# Fitting a minibinder to holo-[acyl-carrier-protein] synthase

How do you hold on to a surface that is both charged and oily? Our site on holo-[acyl-carrier-protein] synthase from Leifsonia xyli subsp. xyli sets arginines beside leucines and aromatic rings. Covering nonpolar groups generally pays, but taking water away from a charge is costly unless something replaces it.

Here is the target: MIAGIGVDVVDLARFGRSLARTPALRDRLFTEAERGLPVHSLAARFAAKEALIKALGGSEGVRWHDLEIVSDEERNPAFVLRNVVERQALERGIAHIHVSMSHDAGIATAFVVLERDS

And here is the 76-residue starting binder: SDEEEELRRLVERALEEEAEEIAEDFSWLPGRYREKIKKELRKQKKAVRRKGPKSLRELLKIAVKEFLNFVKGLFS

In silico complex, binder last:
């Protein structure tokens, strides 16, 4: 059963300029495993994290480092959740988190679907 | 004096223009940060008025640095 849905869009040029102005923002928003990625990949990951927050219905107690996106064996994106956000997902019975990311036409976008066990 | 007042107005306008450029660069941030950013920009304008005349370049550096530290702090 679908338990939540979220989408987000990030302007690539603006995102890139903001990171250039405030390099520490990269460290604040992304885990060590994510930080080395190109700017367009970071923008897509931010969009994915925000889409997940929307799908969960809020950001209360959520920290950016508790949301990590990794590549699985088939190079598909997947979330690793930690701490408060991990417990919120478990309490809601979230069994699967689906994420898709893309960048084109000067934007990065991500789409998240939360499934309850069935 | 009239000269001091005119310098303050010029400094304030330059800060508004720079702040608008910086805010546009951060416009990708989610809407829940929008009011915090607006409030911080208003704060920087008032701080310039209180400090009185200094060189335009010096005031811009201080205001930009404080705003960027604020942005960094949104994600602590």
């Amino acid at each position: 059963m679908i338990a939540g849905i979220g989408v987000d869009v990030v302007d690539l040029a603006r995102f890139g300029r903001s990171l250039a102005r405030t390099p520490a923002l990269r460290d604040r928003l992304f885990t060590e495993a994510e930080r080395g990625l190109p700017v367009h990949s970071l923008a897509a990951r931010f969009a994915a994290k925000e889409a997940l927050i929307k799908a969960l219905g809020g950001s209360e107690g959520v920290r950016w480092h508790d949301l990590e996106i990794v590549s699985d064996e088939e190079r598909n994106p997947a979330f690793v959740l930690r701490n408060v956000v991990e417990r919120q997902a478990l309490e809601r019975g979230i069994a699967h988190i689906h994420v898709s990311m893309s960048h084109d036409a000067g934007i990065a976008t991500a789409f998240v679907v939360l499934e309850r066990d069935s | 004096s009239d000269e001091e007042e005119e310098l303050r107005r010029l400094v304030e306008r330059a800060l508004e223009e720079e702040a608008e450029e910086i805010a546009e660069d951060f416009s990708w941030l989610p809407g829940r940060y929008r009011e915090k950013i607006k409030k911080e920009l208003r704060k920087q304008k008032k701080a310039v008025r209180r400090k009185g005349p200094k060189s335009l370049r010096e005031l811009l550096k201080i205001a930009v640095k404080e705003f960027l530290n604020f942005v960094k702090g949104l994600f602590s």

Every structure, and every verdict on whether binding rose or fell, came from computation and went unchecked by experiment. In each round, a script made one mutation in the binder that was then the running best.

## The first loop and helix 3

We began with S27D, in the loop after the binder's first helix. The starting design could not be placed reliably on the target, so the serine had no known partners. The predicted effect was negative. The variant's placement was also uncertain, leaving no contacts to explain the result.

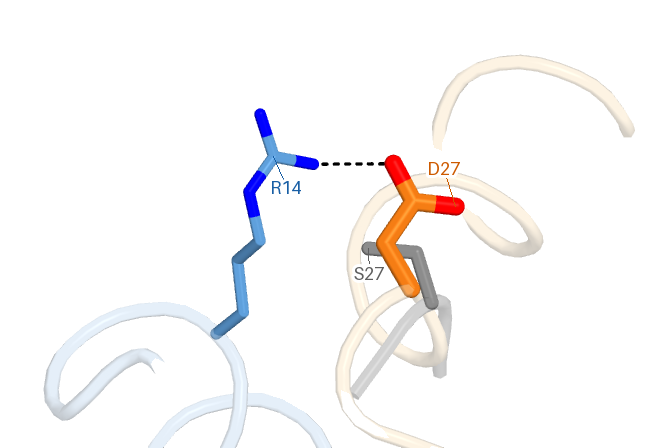
S27D is shown with target R14, with the old side chain in gray, the new one in orange and the target in blue. Each close-up shows one of several predicted models, with close polar atoms joined by dashes; a bond that most other predictions lack is treated as absent in the text.

Round two made K72L in helix 3, where the lysine's partners were likewise unknown. The predicted effect was positive, and this became the running best. The binder now had a defined pose, with L72 resting against target A24, L25 and R28 and making a backbone hydrogen bond to R28. Leucine probably suited this nonpolar patch, whereas lysine would have brought a positive charge close to an arginine.

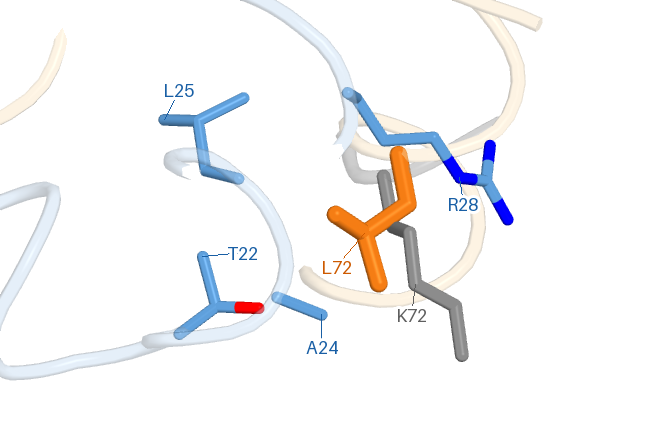
K72L is shown with target T22, A24, L25 and R28.

One helical turn away, L68V shortened a leucine that lay against target R21 and T22. Its predicted effect was negative, and the pose became uncertain again. Valine may have fallen short of those partners, and its branching near the backbone is less comfortable in a helix.

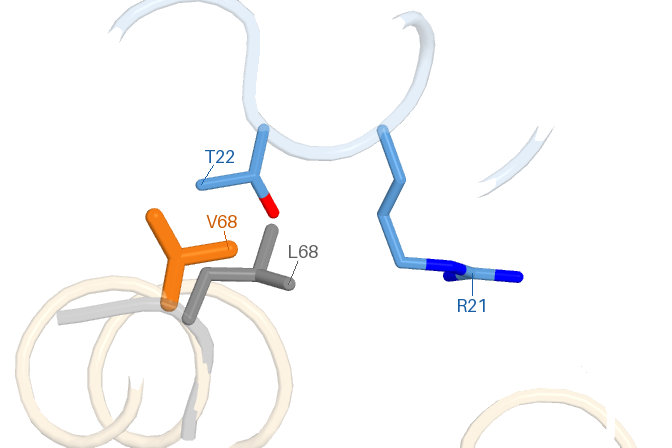
L68V appears beside target R21 and T22.

## Helix 1 and an outlying loop

Round four, D25E, lengthened an aspartate that leaned on target R17 and R21 and formed salt bridges with both. The predicted effect came out negative, with no dependable pose. Since the charge was unchanged, the exact reach of the carboxylate seems to have mattered.

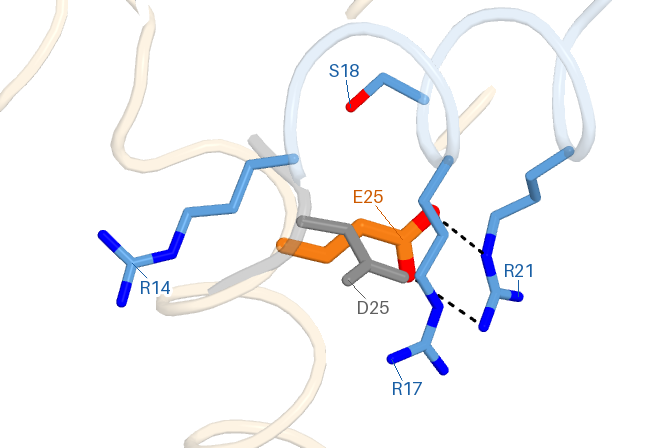
D25E is drawn with target R14, R17, S18 and R21.

Next came G52K, at a loop glycine with no consistent target contact. With a positive predicted effect, it joined K72L in the running best. The lysine found no lasting partner either, and binder E21 lost a salt bridge to target R21, so the contacts did not explain the gain.

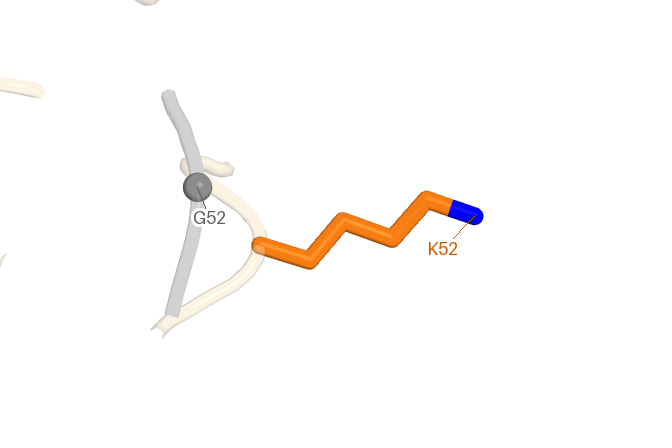
G52K is shown with the old binder laid onto the new pose and no target residue near enough to draw.

In round six, D25Y put a tyrosine in place of the aspartate bridging target R17 and R21. The predicted effect was strongly negative. No clear pose emerged, plausibly because a bulky, neutral ring could replace neither salt bridge.

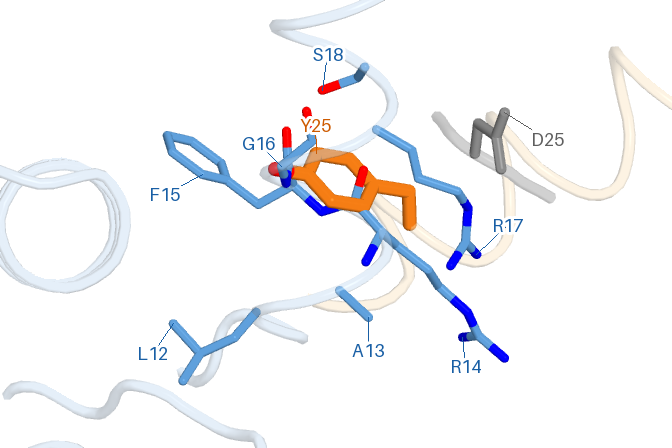
D25Y is overlaid on the earlier pose, near target residues including R14, R17 and S18.

Next door, F26Y added a hydroxyl to a ring that sat against target S18. This had a large negative predicted effect and left the binder's position unresolved. Perhaps the hydroxyl had no room, or no hydrogen-bond partner to repay its burial.

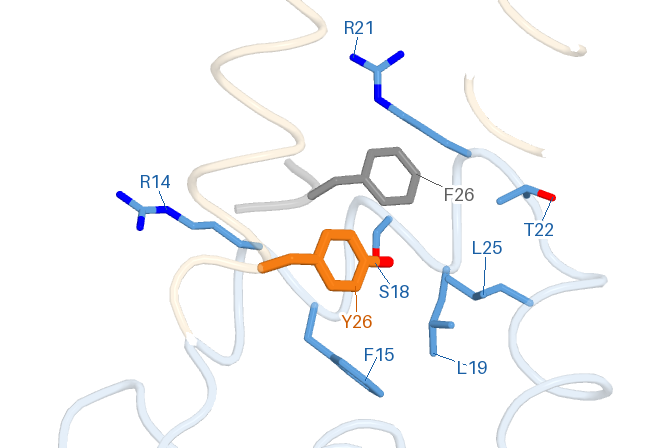
F26Y is overlaid on the earlier pose, with target S18, R21, T22 and L25 among its neighbors.

## Helix 2 and the loop leading into it

Round eight, R32E, reversed the charge of a helix 2 arginine that formed a salt bridge with target E50. The predicted effect was sharply negative, and the complex lost its defined arrangement. The likely reason was that an attraction had become a repulsion between two acids.

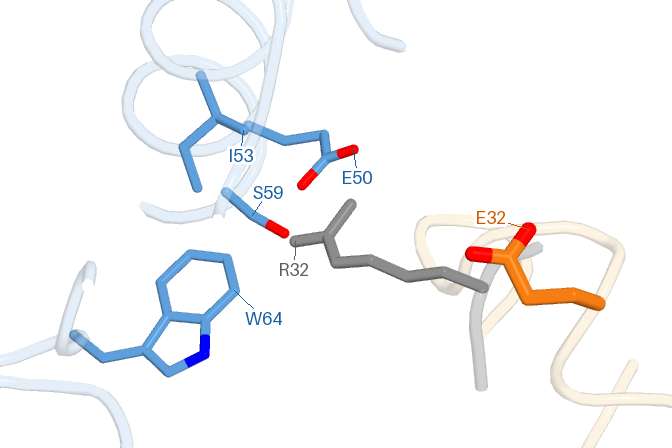
R32E is laid onto the earlier pose beside target E50, I53, S59 and W64.

What about exchanging one aromatic for another? W28Y changed a loop tryptophan that touched target V10, R14, F15, S18 and F46 and hydrogen-bonded to S18. The answer was a strongly negative predicted effect, with no trustworthy pose. Tyrosine's single ring probably could not span that surface while preserving the hydrogen bond.

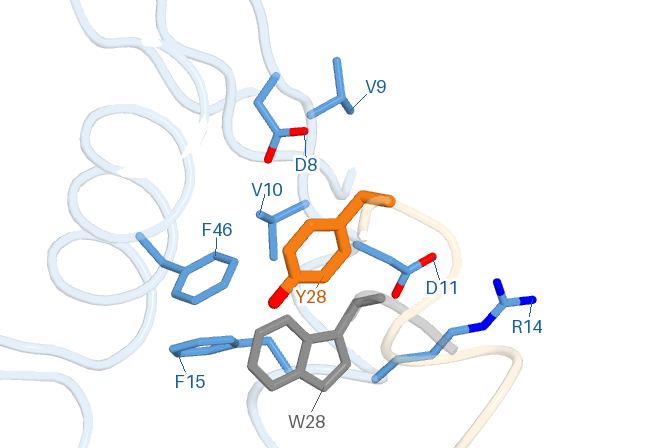
W28Y is laid onto the earlier pose among target residues including V10, R14, F15 and F46.

## Around target R28 and S18

Round ten made G73D, at a helix 3 glycine that only grazed target R28. The predicted effect was positive, and the running best now carried G52K/K72L/G73D. The aspartate, too, only brushed that arginine, so direct contact did not account for the gain. A steadier helix or longer-range attraction to the target's arginines may have contributed.

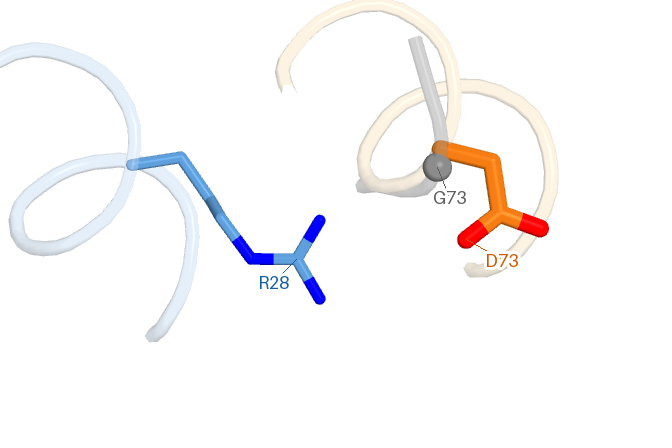
G73D is shown beside target R28.

With F26L, the ring against target S18 gave way to a smaller, branched hydrocarbon. Here the predicted effect was heavily negative, and the pose was uncertain. Being nonpolar was apparently not enough without phenylalanine's size or flat face.

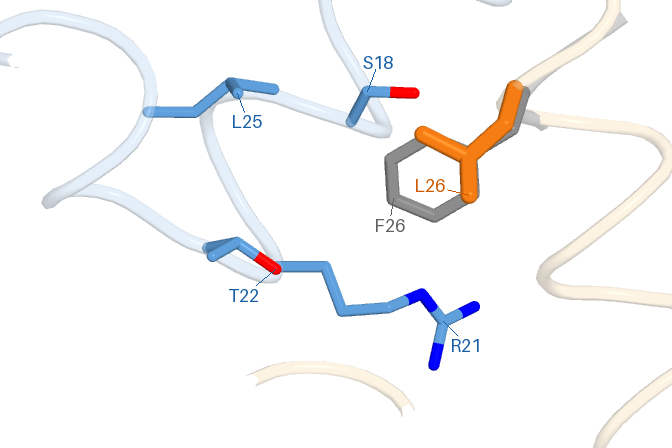
F26L appears with target S18, R21, T22 and L25.

Round twelve, S76W, enlarged the binder's C-terminal serine, which made marginal contact with target R28. The predicted effect was about neutral, so the serine stayed. The tryptophan lay against target R63, and binder D73 gained a salt bridge to target R28. Contacts near a mobile chain end may have been worth little.

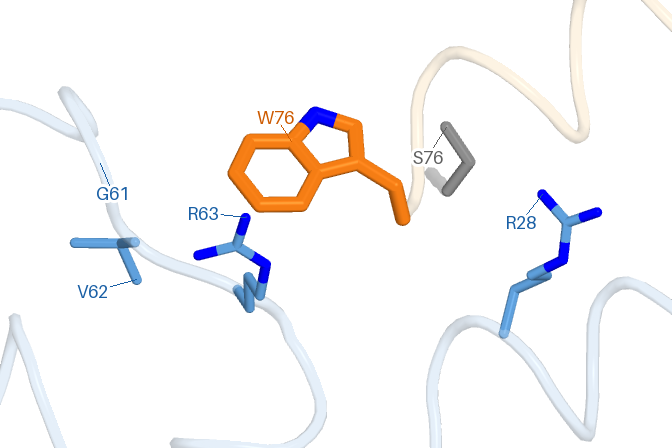
S76W is drawn with target R28, G61, V62 and R63.

Then L72F put a ring where leucine met target A24, L25 and R28. A large negative predicted effect followed, and the binder could no longer be placed with confidence. Taken with the original lysine, this suggested that the patch needed a nonpolar side chain of limited bulk.

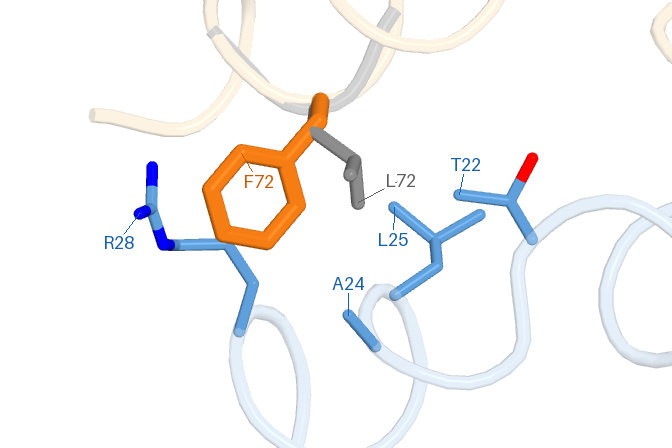
L72F is shown with target T22, A24, L25 and R28.

## The turn out of helix 1

Round fourteen, P30K, replaced a loop proline that rested on target F46 and E50. The predicted effect was strongly negative, with no settled pose. Lysine might have paired with that glutamate, but proline's compact ring and its restraint on the loop presumably mattered more.

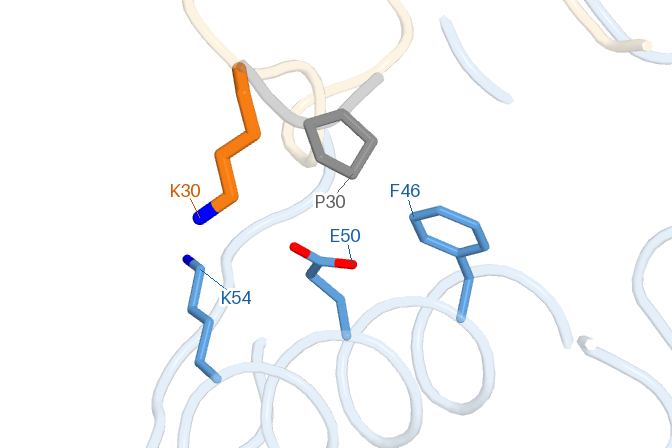
P30K is superimposed on the earlier pose with target F46, E50 and K54.

F26S exchanged the phenylalanine against target S18 for a small polar residue. Its predicted effect was also steeply negative, and no reliable pose remained. Tyrosine, leucine and serine had now all fared much worse, which pointed to a close fit around an unsubstituted ring.

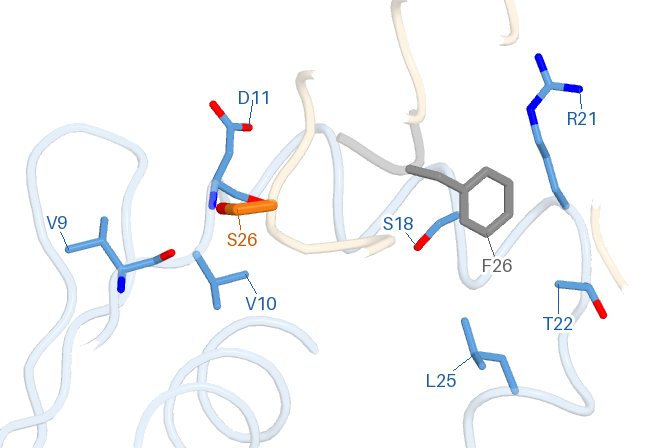
F26S is superimposed on the earlier pose, with target residues including S18, R21, T22 and L25.

## The C-terminus and helices 1 and 3

In round sixteen, S76E placed an acid at the serine that skimmed target R28. The predicted effect was essentially nil, and the running best stood. Glutamate made only glancing contact with target R28 and R63, consistent with a position at the fringe of the interface.

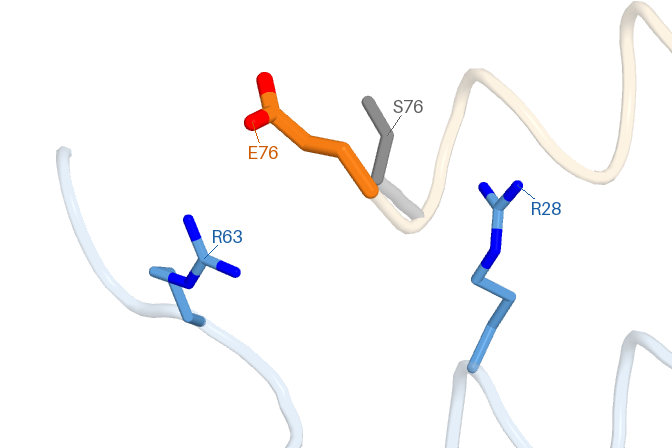
S76E appears with target R28 and R63.

D25F substituted phenylalanine for the aspartate paired with target R17 and R21. The predicted effect was negative by a wide margin, and the pose was ill defined. As with tyrosine, losing the charge while adding bulk probably cost more than lengthening the acid had.

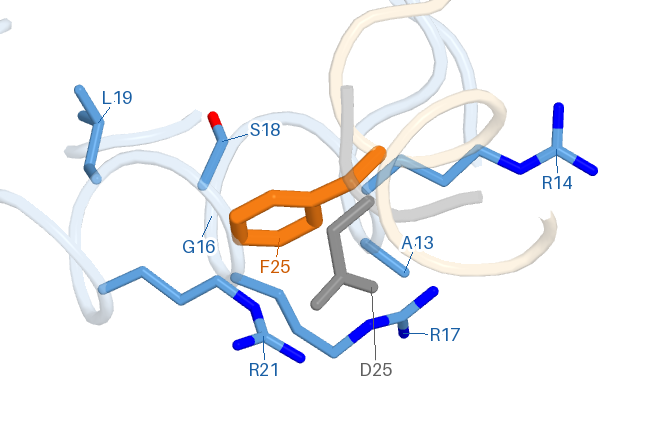
D25F is overlaid on the earlier pose, near target residues including R17, S18 and R21.

Round eighteen made F67I, at a helix 3 phenylalanine with no persistent target partner. The predicted effect was positive, and the mutation was kept. Isoleucine had no regular contact either, but binder I22 now met target R21 and binder Y33 met target W64, while binder L68 let go of target T22. Repacking within the binder may have shifted how its helices faced the target.

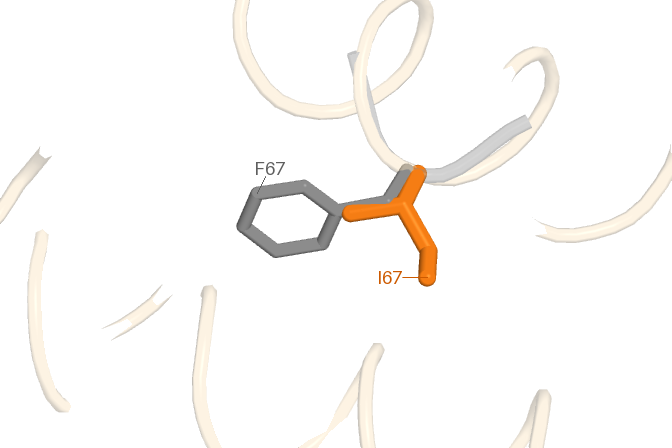
F67I is shown with no target residue close enough to draw.

## The whole interface

The overall best design carried G52K/F67I/K72L/G73D. It ranked far above the start, and its interface was predicted with confidence.

Its sequence was: SDEEEELRRLVERALEEEAEEIAEDFSWLPGRYREKIKKELRKQKKAVRRKKPKSLRELLKIAVKEILNFVLDLFS

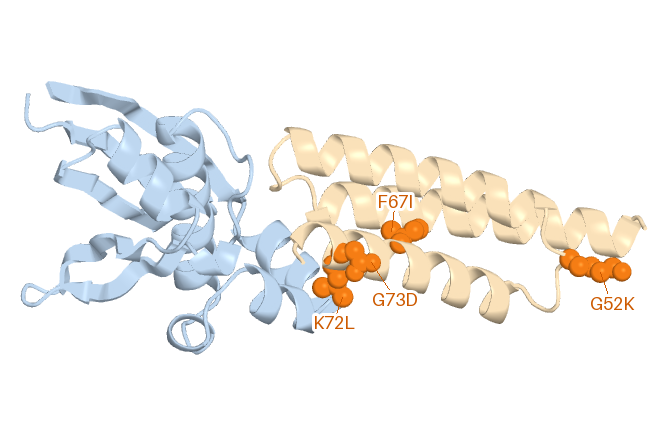
The whole complex is shown with the target in pale blue, the binder in pale orange and the side chains that differ from the start as orange spheres.

So what did this target want? Around the binder's first loop, the predictions favored specific shapes: phenylalanine at 26 against target S18, tryptophan at 28 across target V10, R14, F15, S18 and F46, and proline at 30 on target F46 and E50. Serine at 27 hydrogen-bonded to target R14 in the best design, and had been preferred to aspartate in the starting one.

Along helix 3, they favored leucines at 68 and 72, lying against target R21 and the A24, L25 and R28 patch, respectively. Binder F75 also covered target L25, L29 and W64, and binder Y33 touched and hydrogen-bonded to that same tryptophan, though neither position was varied.

For the charges, the predictions favored a short acid at 25, between target R17 and R21, and arginine at 32, opposite target E50. In the best design, binder E18 and E21, both untested, also formed salt bridges with target R21.

The changes to avoid, on these predictions, were removing or reversing the charges at 25 and 32, placing lysine at 30 or 72, and reshaping the closely fitted side chains, even conservatively. The room for variation lay at binder positions with little or no target contact: 76 was indifferent to the mutations tried, while the predictions favored lysine at 52, isoleucine at 67 and aspartate at 73.